# Designing a minibinder for a cyclic nucleotide-binding protein

The target is a cyclic nucleotide-binding domain-containing protein from Spirochaetota: MAQRVLLYKANERIIEAGKLESRMYIILEGVVEISLSDRQNSVVVAELKKGDFFGEISLFNNSPRSATVTAVQDVKLAYIDNIDQLKAFLMRNPAFAAKMVHILAQRLAKTDAILMGKVSELNRLKLTRDV

The starting design is an 85-residue minibinder: SDFDDDSERNYRRELRKVIPVLKAFLRLVRRSRSRGGSSGPNRRIVRKLLKKVANGDNDGEELVKIVFALLEMQPDDFKELFESI

The predicted pose of the binder on its target:
């Protein structure tokens, strides 16, 4: 039973903005933070926890990372390197597939609410789509 | 792991949360169809999953296809469908 799992210590970077990497991650334990950065500044824009996922846009689009993801505490992550692995993972884990439908729909809905002038609250949907 | 026998009860709980999403997508897909079959979950697949959920079936095949359809959607696609109200 080979699990595709990685462990990161607090303050370790999991994803670096600007890198051409396509790995997707699923949080099994712990908390990560999403930050936007340039050469001089870094701003934390979201936190993700157990059951959340990140890196899915780069996996799907082969686009460079638009954000940095850092472990806030020790984290345990499942990882997925390509579309075929994602499909296989979801077929074996239908509970997560259902959760992913719900989360993706929520992220899309929050983007729509922002466009309709509800700008005040969460950037998670924007960050997830950029990561 | 998060996907053991307790995960089966969690699957059914999560699947029930998906029902409103599926119904919303049936409304959106009708509008997309008039525009030549744009992005979003296939209407047949969405209806098939709704029937499976109503019957208590736990097969996740259609659900995976819906995940991939959602990953293909762009924010603009979703915005256009919502604002066509």
């Amino acid at each position: 039973m080979a699990q595709r799992v990685l462990l990161y210590k607090a303050n370790e970077r999991i994803i670096e903005a600007g890198k051409l990497e396509s790995r997707m991650y699923i949080i099994l334990e712990g908390v990560v933070e999403i930050s936007l950065s340039d050469r001089q500044n870094s701003v934390v824009v979201a936190e993700l926890k157990k059951g959340d996922f990140f890196g899915e846009i780069s996996l799907f689009n082969n686009s460079p990372r638009s954000a940095t993801v850092t472990a806030v505490q020790d984290v345990k992550l499942a990882y997925i390197d390509n579309i075929d692995q994602l499909k296989a993972f979801l077929m074996r884990n239908p509970a997560f597939a259902a959760k992913m439908v719900h989360i993706l729909a929520q992220r899309l809905a929050k983007t729509d609410a922002i466009l309709m002038g509800k700008v005040s609250e969460l950037n998670r949907l924007k960050l997830t789509r950029d990561v | 792991s998060d996907f053991d026998d307790d995960s089966e009860r969690n699957y059914r709980r999560e699947l029930r949360k998906v029902i409103p999403v599926l119904k919303a997508f049936l409304r959106l897909v009708r509008r997309s169809r008039s525009r030549g079959g744009s992005s979003g979950p296939n209407r047949r697949i969405v209806r098939k999953l709704l029937k499976k959920v109503a019957n208590g079936d736990n097969d996740g095949e259609e659900l995976v296809k819906i995940v991939f359809a959602l990953l293909e959607m762009q924010p603009d696609d979703f915005k256009e469908l919502f604002e066509s109200i």

The target's site is mostly helical, with hydrophobic residues such as F60, I83, L90, V101, L104 and L108 bordered by charged ones such as E56, K99 and D112. The binder meets it with helices 1 and 3. All structures and binding changes here are computed predictions, not measurements. Each step mutates the binder, starting from the running best.

## 1. V67A, F68Y, F78H

What is your verdict on these mutations: a help, a hindrance or neither?

Result: A large hindrance to predicted binding.

In helix 3, V67 rests against target L90, A97 and M100, whereas alanine only grazes the surface. Y68 trades target L86 and K87 for F60, and H78 adds target D112 to its L108 contact. The binder also repositions, so no single mutation can be blamed.

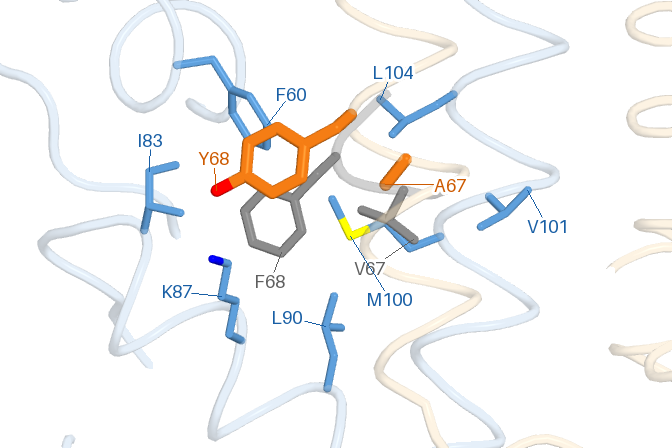
F68Y and V67A near target F60, I83 and L90, with old side chains gray, new ones orange and target residues blue. Dashes in these pictures mark polar contacts in a single prediction; the text follows the consensus of the predictions, so the two can differ.

## 2. R35P, F68Y, F78H

Compared with the running best, does this version bind better?

Result: No, predicted binding declines.

Loop position 35 has no lasting target contact before or after. The binder settles differently, Y68 again exchanges target L86 and K87 for F60, and H78 lets go of target L108. Lost hydrophobic packing may contribute.

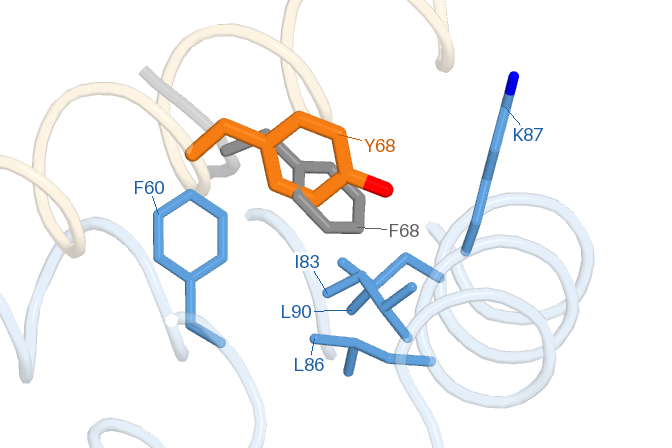
F68Y beside target F60, I83, L86, K87 and L90.

## 3. N42K, V67A, P75A

Does this variant gain or lose affinity?

Result: It gains predicted affinity and becomes the running best, so all three mutations carry forward.

Position 42, in helix 2, stays clear of the target, and A67 makes only light contact. A75 gives up proline's contact with target T111 and forms a backbone hydrogen bond to target N61. The binder reseats, bringing its F25 against target A109. Removing proline may relax helix 3, though the credit cannot be divided.

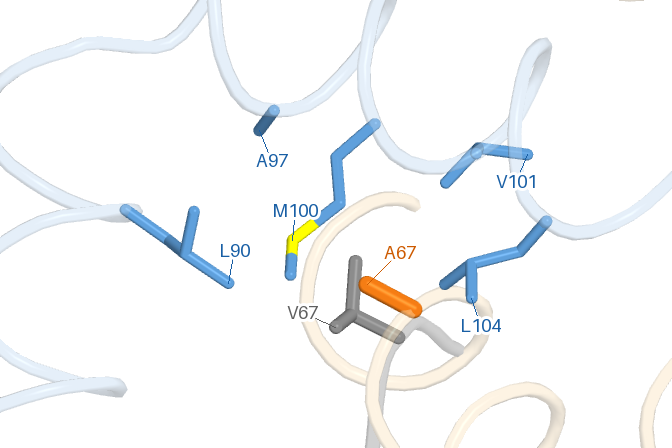
V67A facing target L90, A97, M100, V101 and L104.

## 4. L71F, E72Q, S84A

Are these mutations likely to harm binding?

Result: Yes, they are predicted to be harmful.

L71, in helix 3, nestles among target E56, F60, M100 and L104. Phenylalanine keeps these and reaches M24, F53 and L86 as well. Q72 loosens its hold on target F60, A84 still skims target K118, and binder R43 loses its salt bridge to target D112. Touching more residues need not mean fitting better.

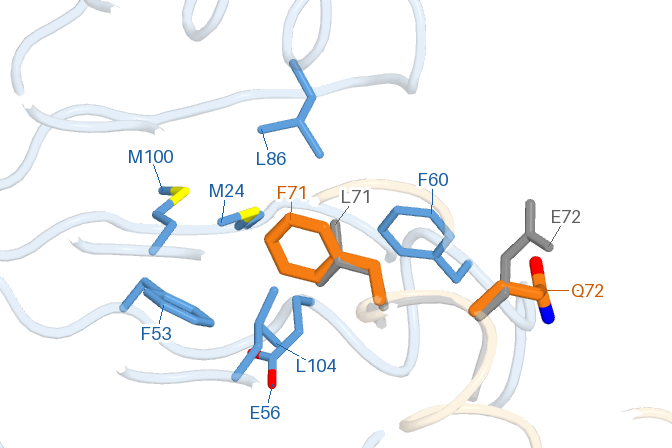
L71F and E72Q near target F53, E56, F60 and L104.

## 5. Y11L, E61D, L70D

Would you rate this set positive, negative or null for affinity?

Result: Strongly negative in the prediction, with no reliable bound structure.

In the running best, Y11 of helix 1 covers target P94 and A95, and E61 brushes target M91. L70 of helix 3 lies against target V101, L104 and L108. Burying aspartate's charge there is a plausible cause.

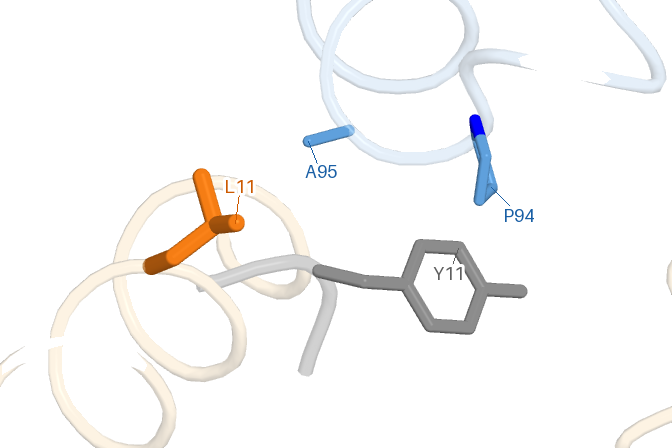
Y11L, overlaid on the earlier design's pose, beside target P94 and A95.

## 6. L22M, A24D, I85Q

Do these mutations help, hinder or do neither?

Result: Neither, really; predicted binding is about level, and the running best stands.

In helix 1, M22 meets target V101 more fully than leucine, while position 24 stays off the target. Terminal Q85 drops a faint contact with target K118. These peripheral positions seem tolerant, even though the binder's R43 salt bridge disappears.

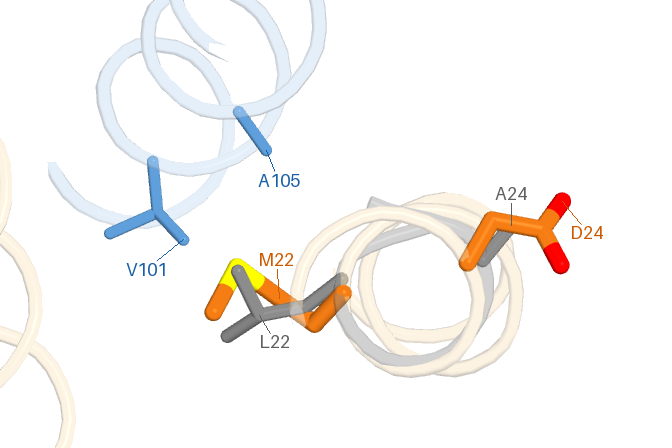
L22M and A24D, with target V101 and A105.

## 7. E14R, V18I, F78L

Does this version improve on the running best?

Result: No, predicted binding falls sharply.

E14, in helix 1, lies lightly against target A95, A98 and K99; arginine loses these contacts, perhaps repelled by the lysine. I18 keeps valine's partners, target V101 and H102. L78 only grazes target I57, which phenylalanine covers. The binder moves, and its Q74 loses a hydrogen bond to target E56.

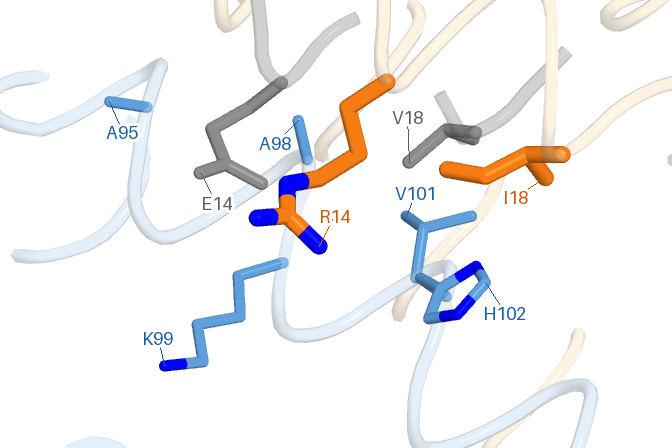
V18I and E14R near target A98, K99, V101 and H102.

## 8. L15F, M73L, L81Y

Is affinity gained or lost here?

Result: Much of the predicted affinity is lost.

F15 still skims target A98, and L73 still meets target L108. Late in helix 3, Y81 keeps target L115 but loses T111, and binder D77 and E80 both leave L115. The bulkier tyrosine may unsettle this end of the interface.

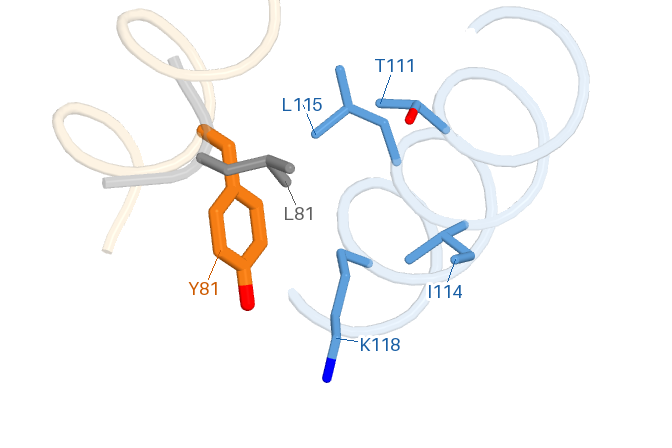
L81Y beside target T111, I114, L115 and K118.

## 9. E61I, L70F, E80I

Should we expect harm from these mutations?

Result: Yes, severe predicted harm, and no dependable complex emerges.

The replaced glutamates in helix 3 touch target M91 (lightly) and L115. Phenylalanine keeps position 70 hydrophobic, but its rigid ring may not fit where leucine lies against target V101, L104 and L108.

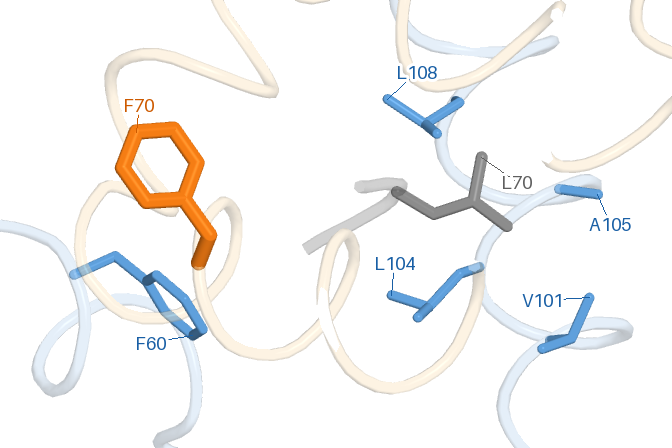
L70F, overlaid on the earlier design's pose, near target V101, L104 and L108.

## 10. F25L, L71R, A75V

Is this set positive, negative or null?

Result: Most likely very negative; the prediction cannot place the binder with confidence.

In the running best, F25 covers target L108 and A109, and A75 makes the backbone bond to target N61. Arginine at 71 is a natural suspect: despite target E56 nearby, it brings charge to hydrophobic F60, M100 and L104.

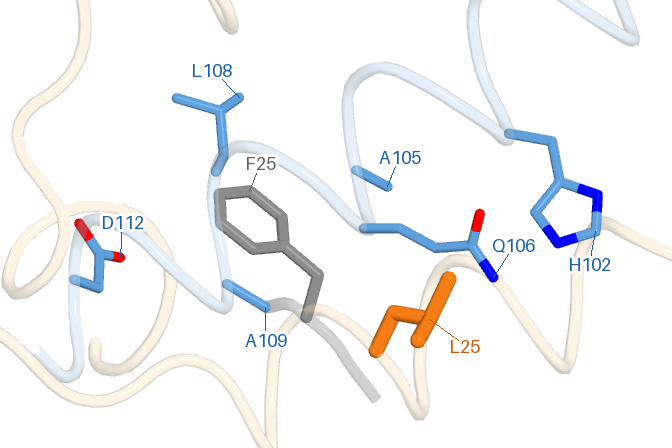
F25L, overlaid on the earlier design's pose, near target L108 and A109.

## 11. L28H, L63W, K79H

What is the verdict here: help, hindrance or neither?

Result: A major hindrance, as modelled.

H28, in helix 1, leaves target A109 and just brushes D112, while H79 drops a faint contact with target N61. W63, in helix 3, keeps leucine's partners, target A97, A98 and V101. That shallow surface may suit a large ring poorly, though the contacts do not show it.

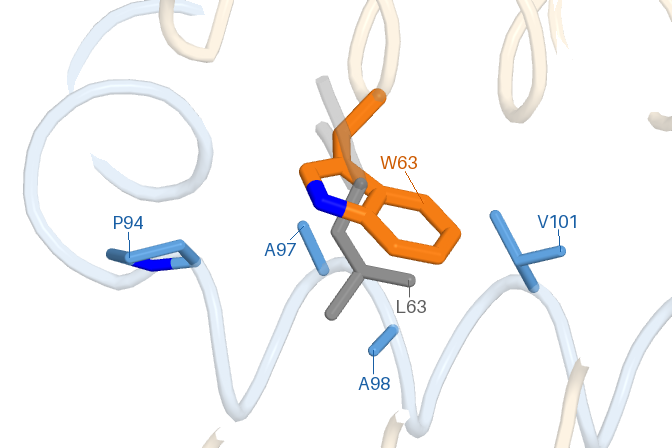
L63W against target P94, A97, A98 and V101.

## 12. R35F, L71V, S84W

Is binding any better with these mutations?

Result: No, it is predicted to be far weaker.

F35 swaps target M116 for L115 and V119, and W84 spreads over target K118, V119 and L122. The shorter V71 gains target I57 but loses M100, and binder V64 leaves target M91. New contacts at the edge apparently cannot make up for a poorer central fit.

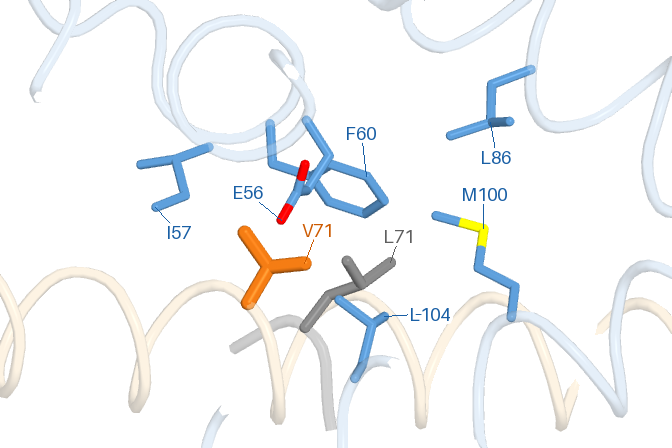
L71V among target E56, I57, F60, M100 and L104.

## 13. R35S, L63F, E80Q

Does affinity rise or fall in this variant?

Result: Predicted affinity falls steeply.

S35 loses target M116, F63 loses target A97, and Q80 only grazes target L115, which binder D77 also leaves. As in step 11, an aromatic at 63 accompanies a large loss, suggesting leucine fits this surface better.

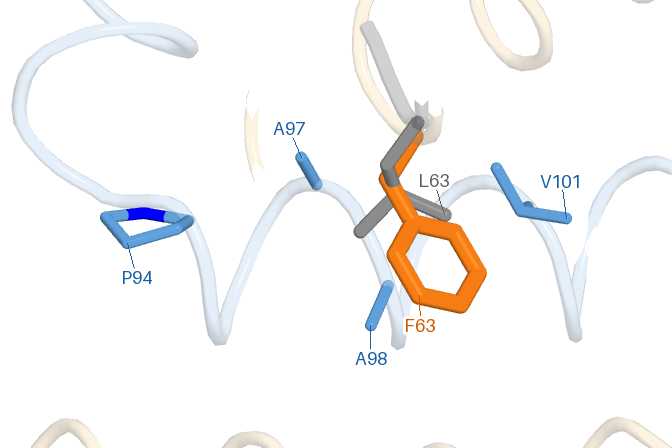
L63F against target P94, A97, A98 and V101.

## 14. A67I, L70T, F78W

Are these mutations likely to do damage?

Result: Yes, heavy predicted damage, leaving no trustworthy bound structure.

Isoleucine adds bulk where A67 skims target L90, V101 and L104, and tryptophan enlarges the ring beside target I57. Threonine makes position 70 shorter and more polar. Like aspartate and phenylalanine, it may fail to match leucine's hydrophobic shape.

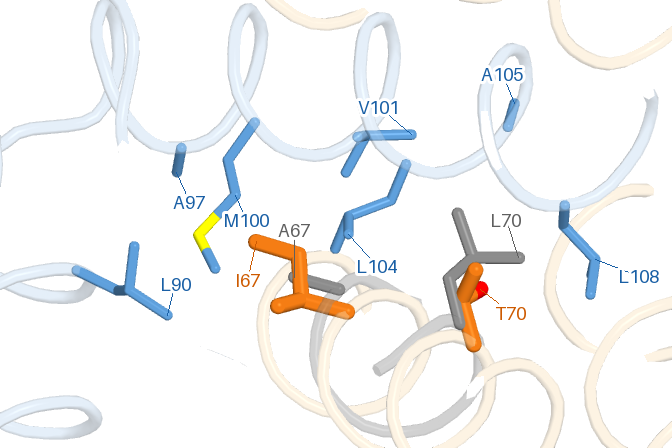
A67I and L70T, overlaid on the earlier design's pose, near target L90, V101 and L104.

## 15. F25I, F68Y, F78H

How would you rate these: positive, negative or null?

Result: Positive for predicted affinity; all three carry forward in the new running best.

I25 keeps target L108 and A109, and H78 keeps target I57. Y68 retains target F60, I83, L86 and K87 while adding hydrogen bonds to the backbone of I83 and K87, which phenylalanine's side chain cannot make.

F68Y and F78H also appear in steps 1 and 2, without those bonds. The reseating in step 3 may position the hydroxyl to form them, though F25I could also contribute.

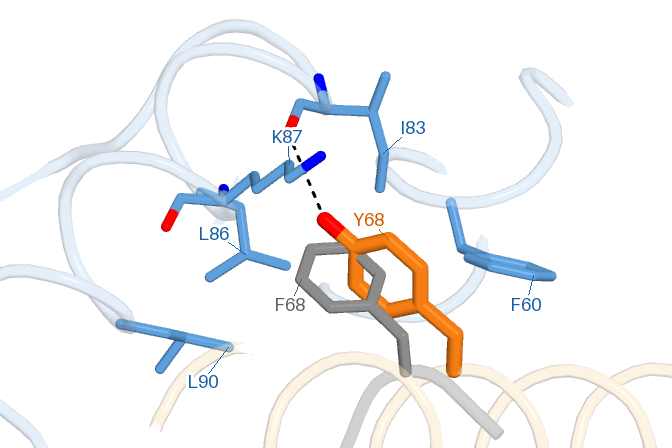
F68Y among target F60, I83, L86, K87 and L90.

## 16. E61K, V64G, Q74R

Do these help binding, hinder it or neither?

Result: They hinder predicted binding greatly.

In helix 3, K61 leans on target M91, but G64 gives up valine's packing against target K87, L90 and M91, and glycine tends to weaken helices. R74 forms a salt bridge with target E56 yet sits near the like charge of R107. The binder is also displaced.

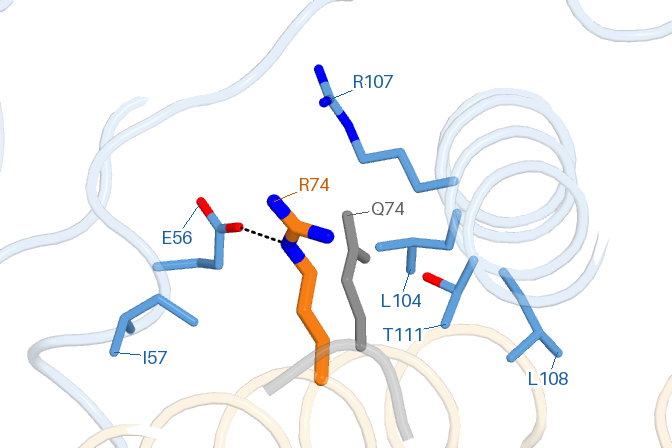
Q74R near target E56, I57, L104 and R107.

## 17. F3V, E14R, K79R

Does this version bind better than the running best?

Result: No, computed binding declines.

Position 3 stays off the target, and R79 only brushes target N61. R14 keeps target A98 and K99 and adds H102, but puts positive charge beside K99. Repulsion would fit both this step and step 7.

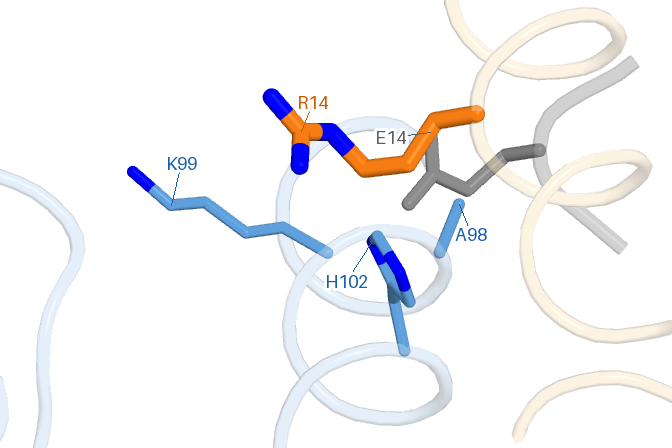
E14R beside target A98, K99 and H102.

## The best design

The overall best comes from step 15 and carries F25I, N42K, V67A, F68Y, P75A and F78H: SDFDDDSERNYRRELRKVIPVLKAILRLVRRSRSRGGSSGPKRRIVRKLLKKVANGDNDGEELVKIAYALLEMQADDHKELFESI

It is predicted to bind better than the start, with a confidently modelled interface in which binder K42 now forms a salt bridge with target D112.

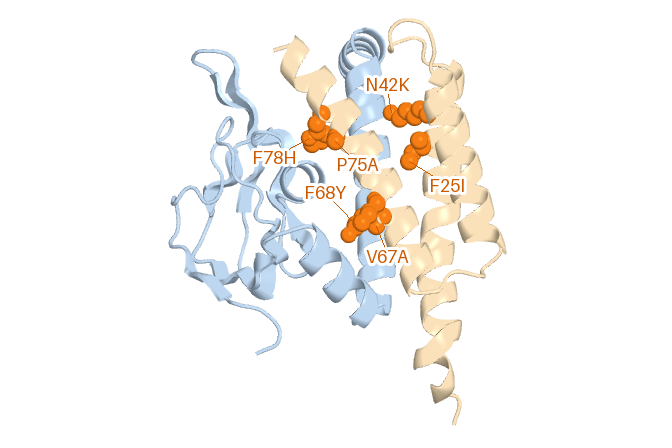
The final complex, with the target pale blue, the binder pale orange and side chains that differ from the start as orange spheres.

## What this target wants

Because mutations come in groups, these preferences are inferences. The predictions favor an interface centred on binder helix 3. Leucine at 70 and 71 covers target F60, V101 and L104, with leucine at 63 and valine at 64 alongside. Alanine suits 67 and 75, and tyrosine suits 68 when it can hydrogen-bond to the target backbone. Further along, glutamine at 74 and histidine at 78 meet target I57, and leucine at 81 meets target L115.

On helix 1, the predictions favor glutamate at 14 beside target K99, and hydrophobic side chains at 18, 21 and 25 along the target helix from V101 to A109.

They disfavor charge or a change of size at 70 and 71, aromatics at 63, glycine at 64, and arginine beside target K99 or R107. Extra bulk at the rim is not predicted to rescue a poorly fitted centre.